User: The target is a bacterial calcium binding protein: MSRSKRATIDALIAEATVDCYNDSECVTGFYTMLEDNLAVPFRTAVLGVDVTVTGVDLGVDDQITAVCTRDRAKQRVPVLDLPLPTPPPDGVQWIDAYRHWLRGM
The starting minibinder is: MSEEEKKKALEEFNKAIAEAYGPEAPIYQEAMKELKEGKSKKEVAKKAYEKMPAEVREEAGENPSEERKKLFERRIIYLLEAMNWLKLLLQ

This is the structural model for those sequences.
């Protein structure tokens, strides 16, 4: 990862985690950025199945999940496991920031 | 669904997991088997986490991130749910 991209990721992490006092609050911060900025709906393939991503949820288990639908079926995929289409939707920089934050913990 | 159709569906699902998770896929596949056998989510997630590469475990072990452990547990549940969903698609 280039120095410019790393600096951008660090800035996003700082913004998402401003005023957080513990890891759970930090996860809520990343959820808020994704809820506000991830452009939905978009299509992708999850474990070989074409789905539509309609949003993100935050559970009581501190897991941010992508809400994926196909026909009438719904599945919540951990957002860090969500395959991204090409081109990616607007807002995926917040997924990248959350991934890097979790790795650095 | 016939036994033969169930086997094929499981093989395709396991192939998709291997493509998605690479060398860590067998850890998740074993964890899903243990959940289907009725073992507790906590015990299965702990066992799966302990099998992860030393780099992952050492970062968590020195000051383990509860958030990383929660992710591993949630991923295992998600994969079990996805396997059931895939079976429904093949009916």
């Amino acid at each position: 990862m280039s120095r410019s991209k790393r600096a951008t990721i660090d800035a996003l992490i700082a913004e998402a985690t401003v005023d957080c006092y513990n890891d759970s609050e930090c996860v809520t911060g990343f959820y808020t950025m994704l809820e506000d900025n991830l452009a939905v709906p978009f299509r992708t393939a999850v474990l070989g199945v074409d789905v539509t991503v309609t949003g993100v949820d935050l559970g009581v288990d501190d897991q941010i999940t992508a809400v994926c639908t196909r026909d009438r079926a719904k599945q919540r995929v951990p957002v860090l496991d969500l395959p991204l289409p090409t081109p990616p939707p607007d807002g995926v920089q917040w997924i990248d920031a959350y991934r890097h934050w979790l790795r650095g913990m | 669904m016939s036994e033969e159709e169930k086997k094929k569906a499981l093989e395709e699902f396991n192939k998709a997991i291997a493509e998605a998770y690479g060398p860590e896929a067998p850890i998740y596949q074993e964890a899903m088997k243990e959940l289907k056998e009725g073992k507790s989510k906590k015990e299965v997630a702990k066992k799966a986490y302990e099998k992860m590469p030393a780099e992952v475990r050492e970062e968590a072990g020195e000051n383990p991130s509860e958030e990383r452990k929660k992710l591993f547990e949630r991923r295992i549940i998600y994969l079990l749910e996805a396997m059931n969903w895939l079976k429904l698609l093949l009916q």

Expert: All structures and outcomes here are computed predictions, with no experimental confirmation.

User: What does changing binder leucine 89 to tryptophan do?

Expert: It is predicted to be tolerated, with no real change in rank. Leu89, on helix 5, rests against target Arg70. The larger ring also reaches target Val49, but to no evident benefit, so the starting design stays.

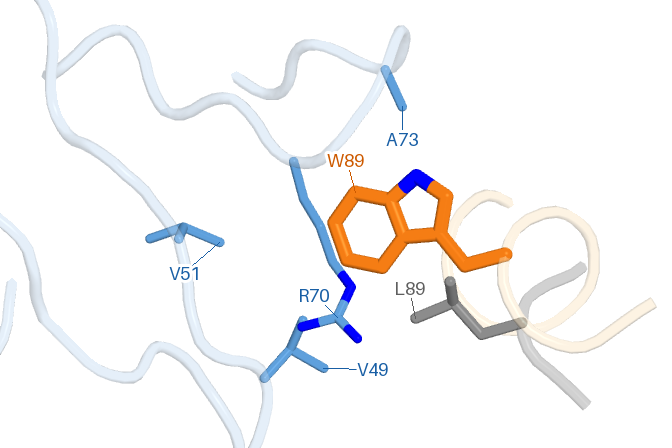
Leucine 89 to tryptophan, with the old side chain gray, the new one orange, and target Val49, Val51, Arg70 and Ala73 blue. Only one of the repeated predictions is pictured each time, with dashes for its possible hydrogen bonds; the text counts only contacts that most of the models share.

User: And leucine 89 to aspartate?

Expert: This candidate ranks better and becomes the best design so far. Asp89 gives up target Arg70 and finds no stable partner, so its own contacts don't explain the gain. Elsewhere, binder Pro64 now meets target Trp101 and Leu102, and binder Leu71 meets target Pro78.

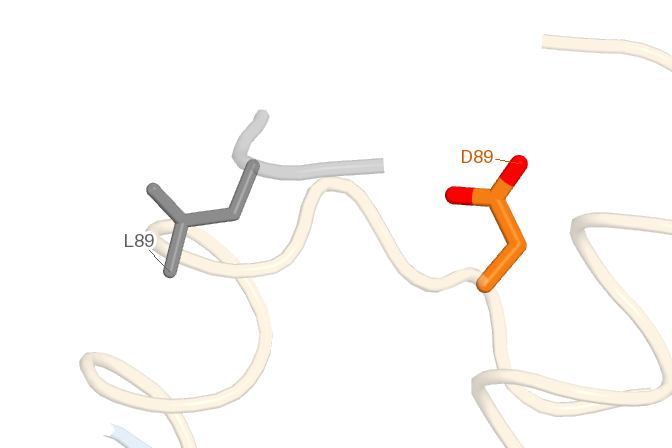
Leucine 89 to aspartate, with the old binder overlaid on the new pose and no target residue close enough to draw.

User: With Asp89 in place, what about glutamate 67 to lysine?

Expert: The modelled interaction gets weaker. Glu67, on helix 5, lies against target Asp23, Val27 and Asp62. A positive charge might seem suited to those acids, but lysine only grazes target Asp23 and Ser24. The binder shifts, and its Tyr21 loses a hydrogen bond to target Asp81.

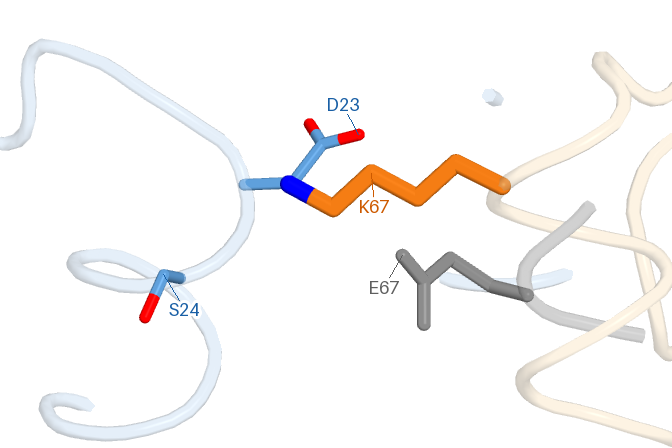
Glutamate 67 to lysine near target Asp23 and Ser24, with the old binder overlaid on the new pose.

User: How does isoleucine 17 to leucine fare?

Expert: It ranks about the same and is not kept. Both of these similar hydrophobic side chains only brush target Leu47 from helix 1.

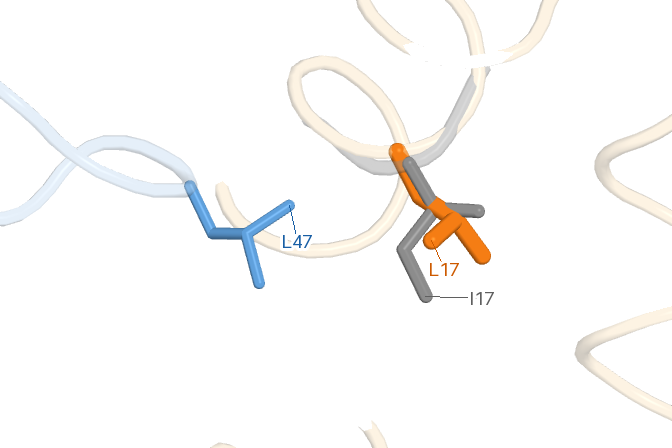
Isoleucine 17 to leucine beside target Leu47.

User: What about arginine 75 to alanine?

Expert: That is a large predicted loss. Arg75, on helix 5, forms a salt bridge with target Asp81. Alanine touches target Pro78 and makes a backbone hydrogen bond to target Gln63 in a shifted pose, but these probably cannot replace the charge pair.

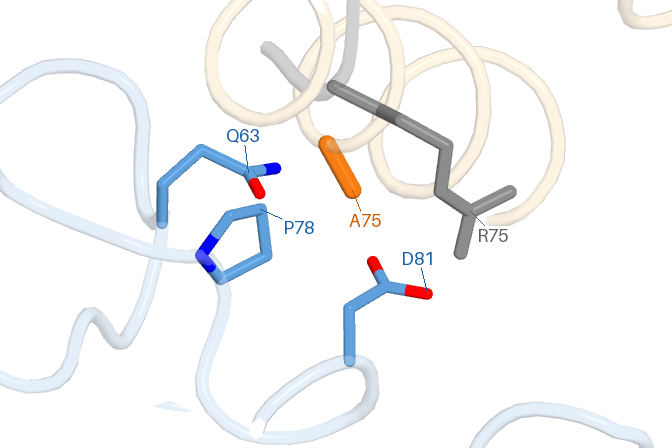
Arginine 75 to alanine, with target Gln63, Pro78 and Asp81.

User: And tyrosine 78 to phenylalanine?

Expert: Predicted binding is essentially unchanged, and tyrosine stays. Either ring on helix 5 sits among target Val46, Leu47, Gln75, Val77 and Pro78. A backbone hydrogen bond to that glutamine disappears, suggesting that ring packing matters more here.

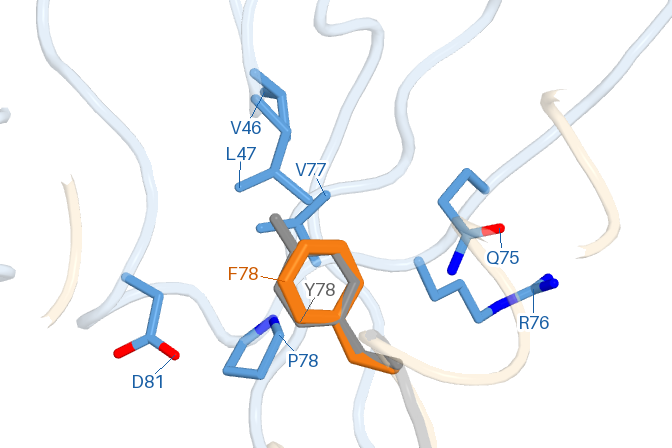
Tyrosine 78 to phenylalanine among target Val46, Leu47, Gln75, Val77 and Pro78.

User: What happens with arginine 74 to glutamine?

Expert: The candidate ranks worse. Both side chains reach target Gln63 from helix 5, so that contact doesn't explain it. Losing a positive charge near the target's acidic Asp61 may contribute.

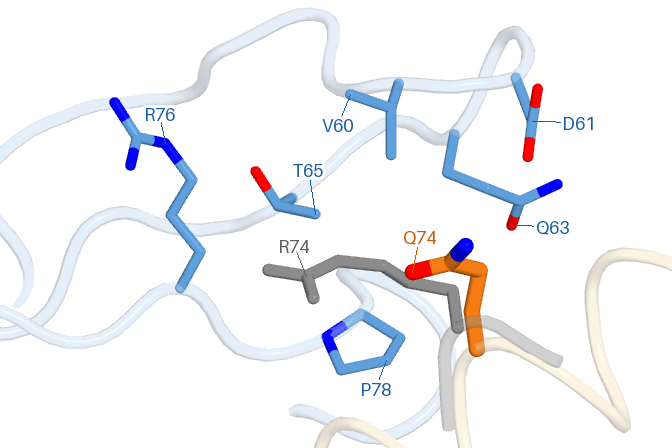
Arginine 74 to glutamine, with target Asp61, Gln63 and Thr65.

User: And alanine 82 to leucine?

Expert: The rank holds steady, so alanine remains. It skims target Leu47 and Gln75 from helix 5, whereas leucine settles against that Leu47. Binder Tyr78 loses target Val46, however, so the added bulk may simply trade contacts.

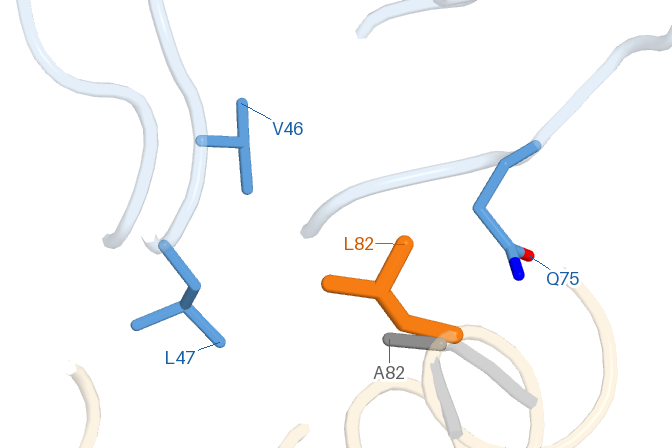
Alanine 82 to leucine near target Val46, Leu47 and Gln75.

User: What does glutamate 67 to arginine do?

Expert: It is predicted to be damaging. Arginine forms a salt bridge with target Asp23 and reaches target Leu102, but gives up glutamate's contacts with target Val27 and Asp62. Binder Arg68 also loses that leucine. Since lysine ranks worse too, a long positive side chain seems unsuitable here.

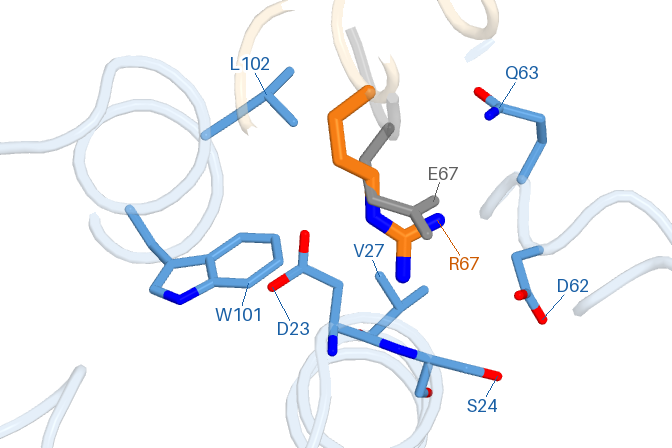
Glutamate 67 to arginine, with target Asp23, Val27, Asp62 and Leu102.

User: How about tryptophan 85 to phenylalanine?

Expert: The substitution is predicted to be tolerated, without a gain to carry forward. Trp85, on helix 5, covers target Val51, Ala73 and Gln75, while phenylalanine meets target Arg70 and Ala73. A smaller aromatic ring apparently suffices.

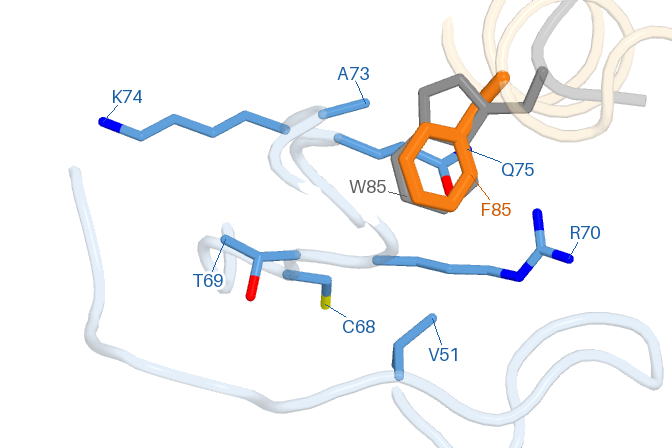
Tryptophan 85 to phenylalanine beside target Val51, Arg70, Ala73 and Gln75.

User: And glutamate 81 to histidine?

Expert: Predicted binding is much weaker. Either residue makes only glancing contact with target Gln75, so direct contacts leave this unexplained. Glutamate might help support the binder's own helix 5.

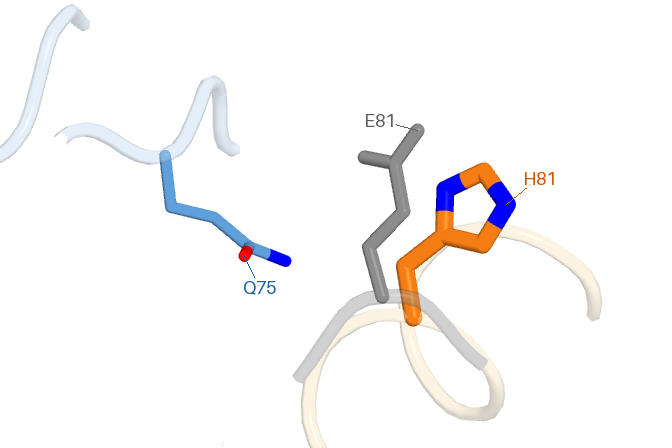
Glutamate 81 to histidine near target Gln75.

User: What about leucine 71 to tyrosine?

Expert: It ranks level with the best design so far, and leucine stays. On helix 5, tyrosine keeps leucine's contact with target Pro78, adds target Leu80 and Leu102, and hydrogen bonds to target Asp81. The cost of taking polar groups out of water may offset these additions.

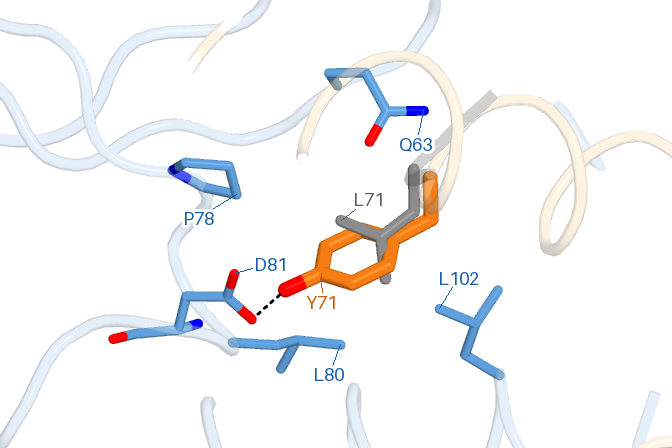
Leucine 71 to tyrosine, with target Pro78, Leu80, Asp81 and Leu102.

User: And phenylalanine 13 to leucine?

Expert: This is a large predicted gain, giving a new best design so far. Both residues hardly reach target Leu47 from helix 1, but the binder repositions. Its Glu59, on helix 4, gains salt bridges to target Arg99 and Arg103, while its Tyr21 leaves target Asp81. The smaller side chain may act indirectly, by altering how the binder's helices pack.

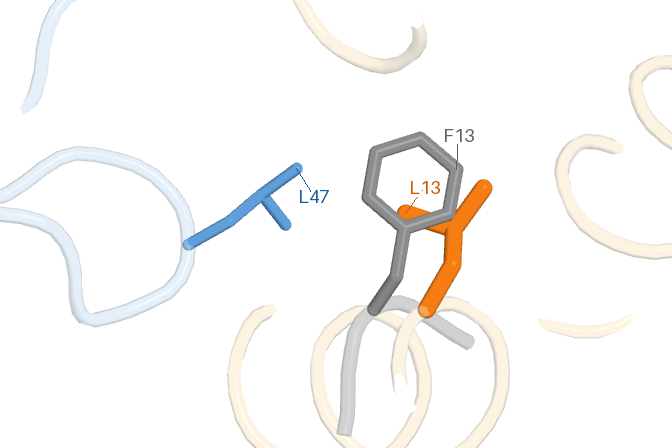
Phenylalanine 13 to leucine beside target Leu47.

User: With Leu13 and Asp89 carried forward, what does alanine 20 to glutamate do?

Expert: The modelled interaction gets much weaker. Ala20, on helix 1, lightly touches target Leu47, whereas glutamate brushes target Asp81 and Pro83. The pose moves, breaking salt bridges from binder Glu59 to target Arg99 and binder Arg68 to target Asp23. Repulsion from target Asp81 is a possible cause.

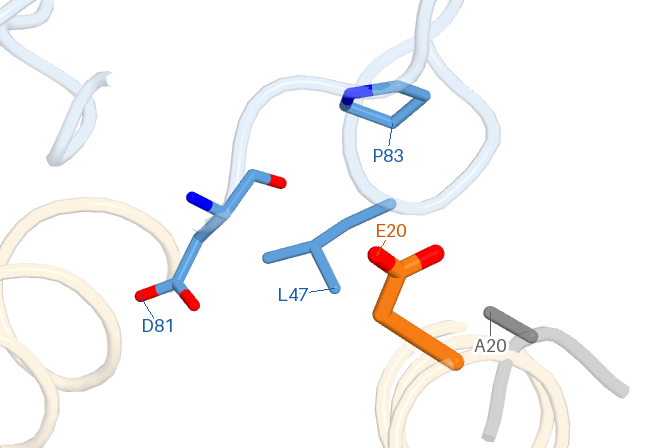
Alanine 20 to glutamate, with target Leu47, Asp81 and Pro83.

User: How does leucine 79 to glutamate fare?

Expert: It ranks worse. Leu79, on helix 5, leans on target Pro78 and Asp81. Glutamate loses the proline contact and puts a negative charge beside the aspartate, probably exchanging hydrophobic packing for repulsion.

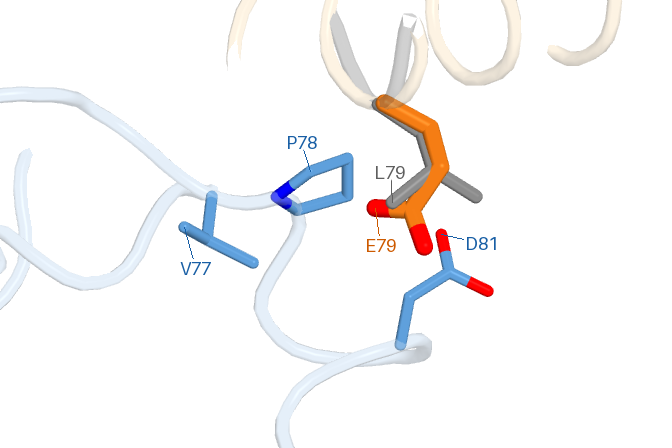
Leucine 79 to glutamate near target Val77, Pro78 and Asp81.

User: What about aspartate 89 to leucine?

Expert: The reversal is predicted to be advantageous and joins the best design so far. Aspartate has no lasting partner, while leucine nestles against target Val49 and Arg70. The preference runs the other way with binder Phe13, so the value of this packing seems to depend on the pose.

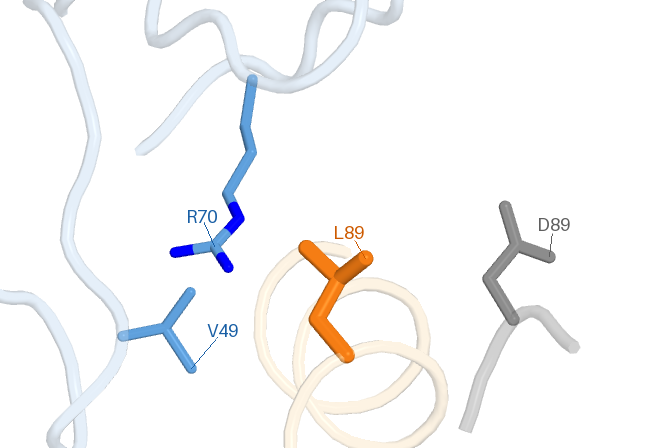
Aspartate 89 to leucine near target Val49 and Arg70, with the old binder overlaid on the new pose.

User: On this background, what does leucine 71 to tyrosine do?

Expert: Here it brings a predicted loss. Leu71 now contacts target Asp62, with a backbone hydrogen bond to target Gln63. Tyrosine keeps that bond, adds one to target Tyr98 and meets target Leu102. Binder Arg68, however, loses its salt bridge to target Asp23, perhaps crowded by the ring.

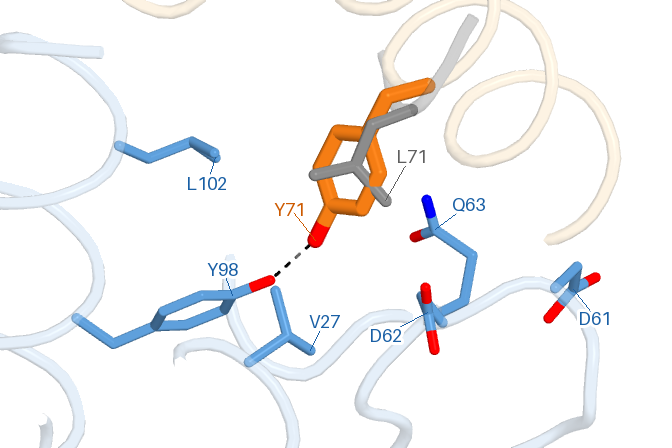
Leucine 71 to tyrosine, with target Asp62, Gln63, Tyr98 and Leu102.

User: And arginine 75 to methionine?

Expert: The candidate ranks far worse. Methionine preserves arginine's packing against target Pro78 and Leu80, but not the salt bridge to target Asp81. Together with the alanine result, this suggests that the charge matters and length alone is insufficient.

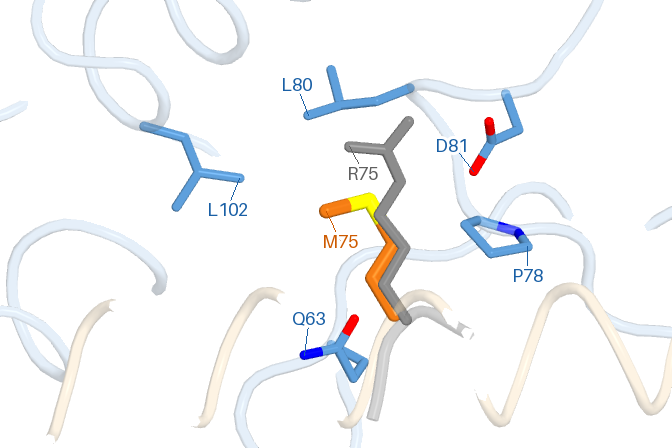
Arginine 75 to methionine among target Gln63, Pro78, Leu80 and Asp81.

User: What happens with leucine 71 to phenylalanine?

Expert: Predicted binding is weaker. The ring trades leucine's contact with target Asp62 for packing against target Gln63 and Leu102, and binder Arg68 again loses its salt bridge to target Asp23. That points to aromatic bulk, more than tyrosine's hydroxyl, as the difficulty in this pose.

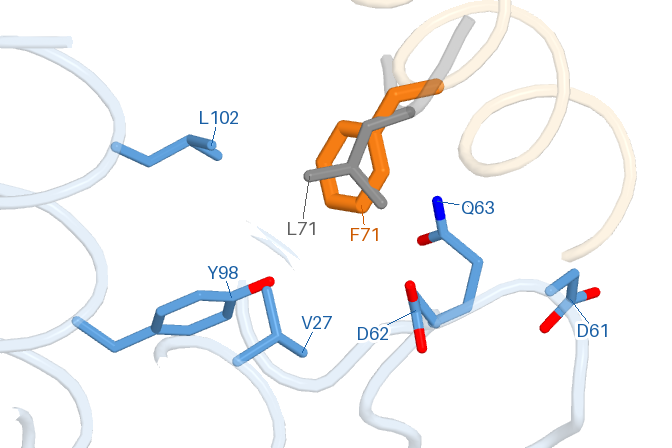
Leucine 71 to phenylalanine, with target Asp62, Gln63 and Leu102.

User: Which design ranks best overall?

Expert: It is this one: MSEEEKKKALEELNKAIAEAYGPEAPIYQEAMKELKEGKSKKEVAKKAYEKMPAEVREEAGENPSEERKKLFERRIIYLLEAMNWLKLLLQ

It ranks far better than the start, and its interface is predicted with confidence. Because position 89 returns to leucine, its only net substitution is phenylalanine 13 to leucine.

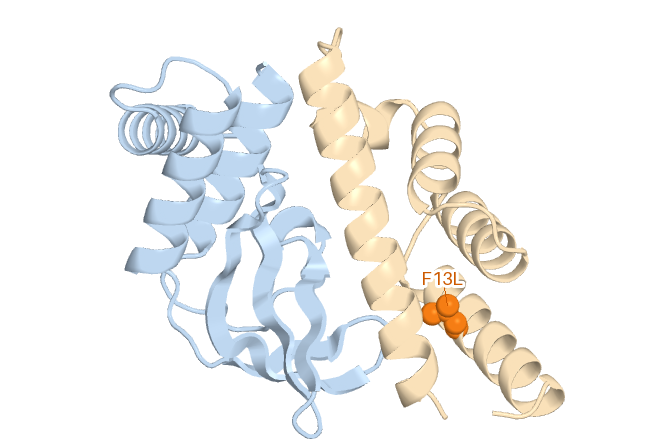
The whole final complex, with the target pale blue, the binder pale orange and the changed side chain, binder Leu13, as orange spheres.

User: What does this target want from a binder?

Expert: The predictions favor an interface carried mostly by helix 5, combining charge pairs with hydrophobic packing. The clearest preference is for binder Arg75 opposite target Asp81. Binder Arg68 pairs with target Asp23, binder Arg74 hydrogen bonds to the backbone of target Asp61, and binder Glu59 reaches target Arg99 and Arg103, although no substitution tests positions 59 or 68.

For packing, they favor aromatic rings at binder positions 78 and 85, facing target Pro78 and Ala73 respectively, and leucine at binder position 79. Binder Ala16, Met83, Leu86, Leu89 and Leu90 together cover the target's hydrophobic Val46, Leu47 and Val49. Leucine at binder position 13 appears to enable this arrangement with little contact of its own.

In that pose, the predictions disfavor glutamate at binder positions 20 and 79, near target Asp81, and aromatic rings at binder position 71. In the earlier pose, they disfavor lysine or arginine at binder position 67, glutamine at 74 and histidine at 81. In both, replacing binder Arg75 with an uncharged side chain brings a large predicted loss.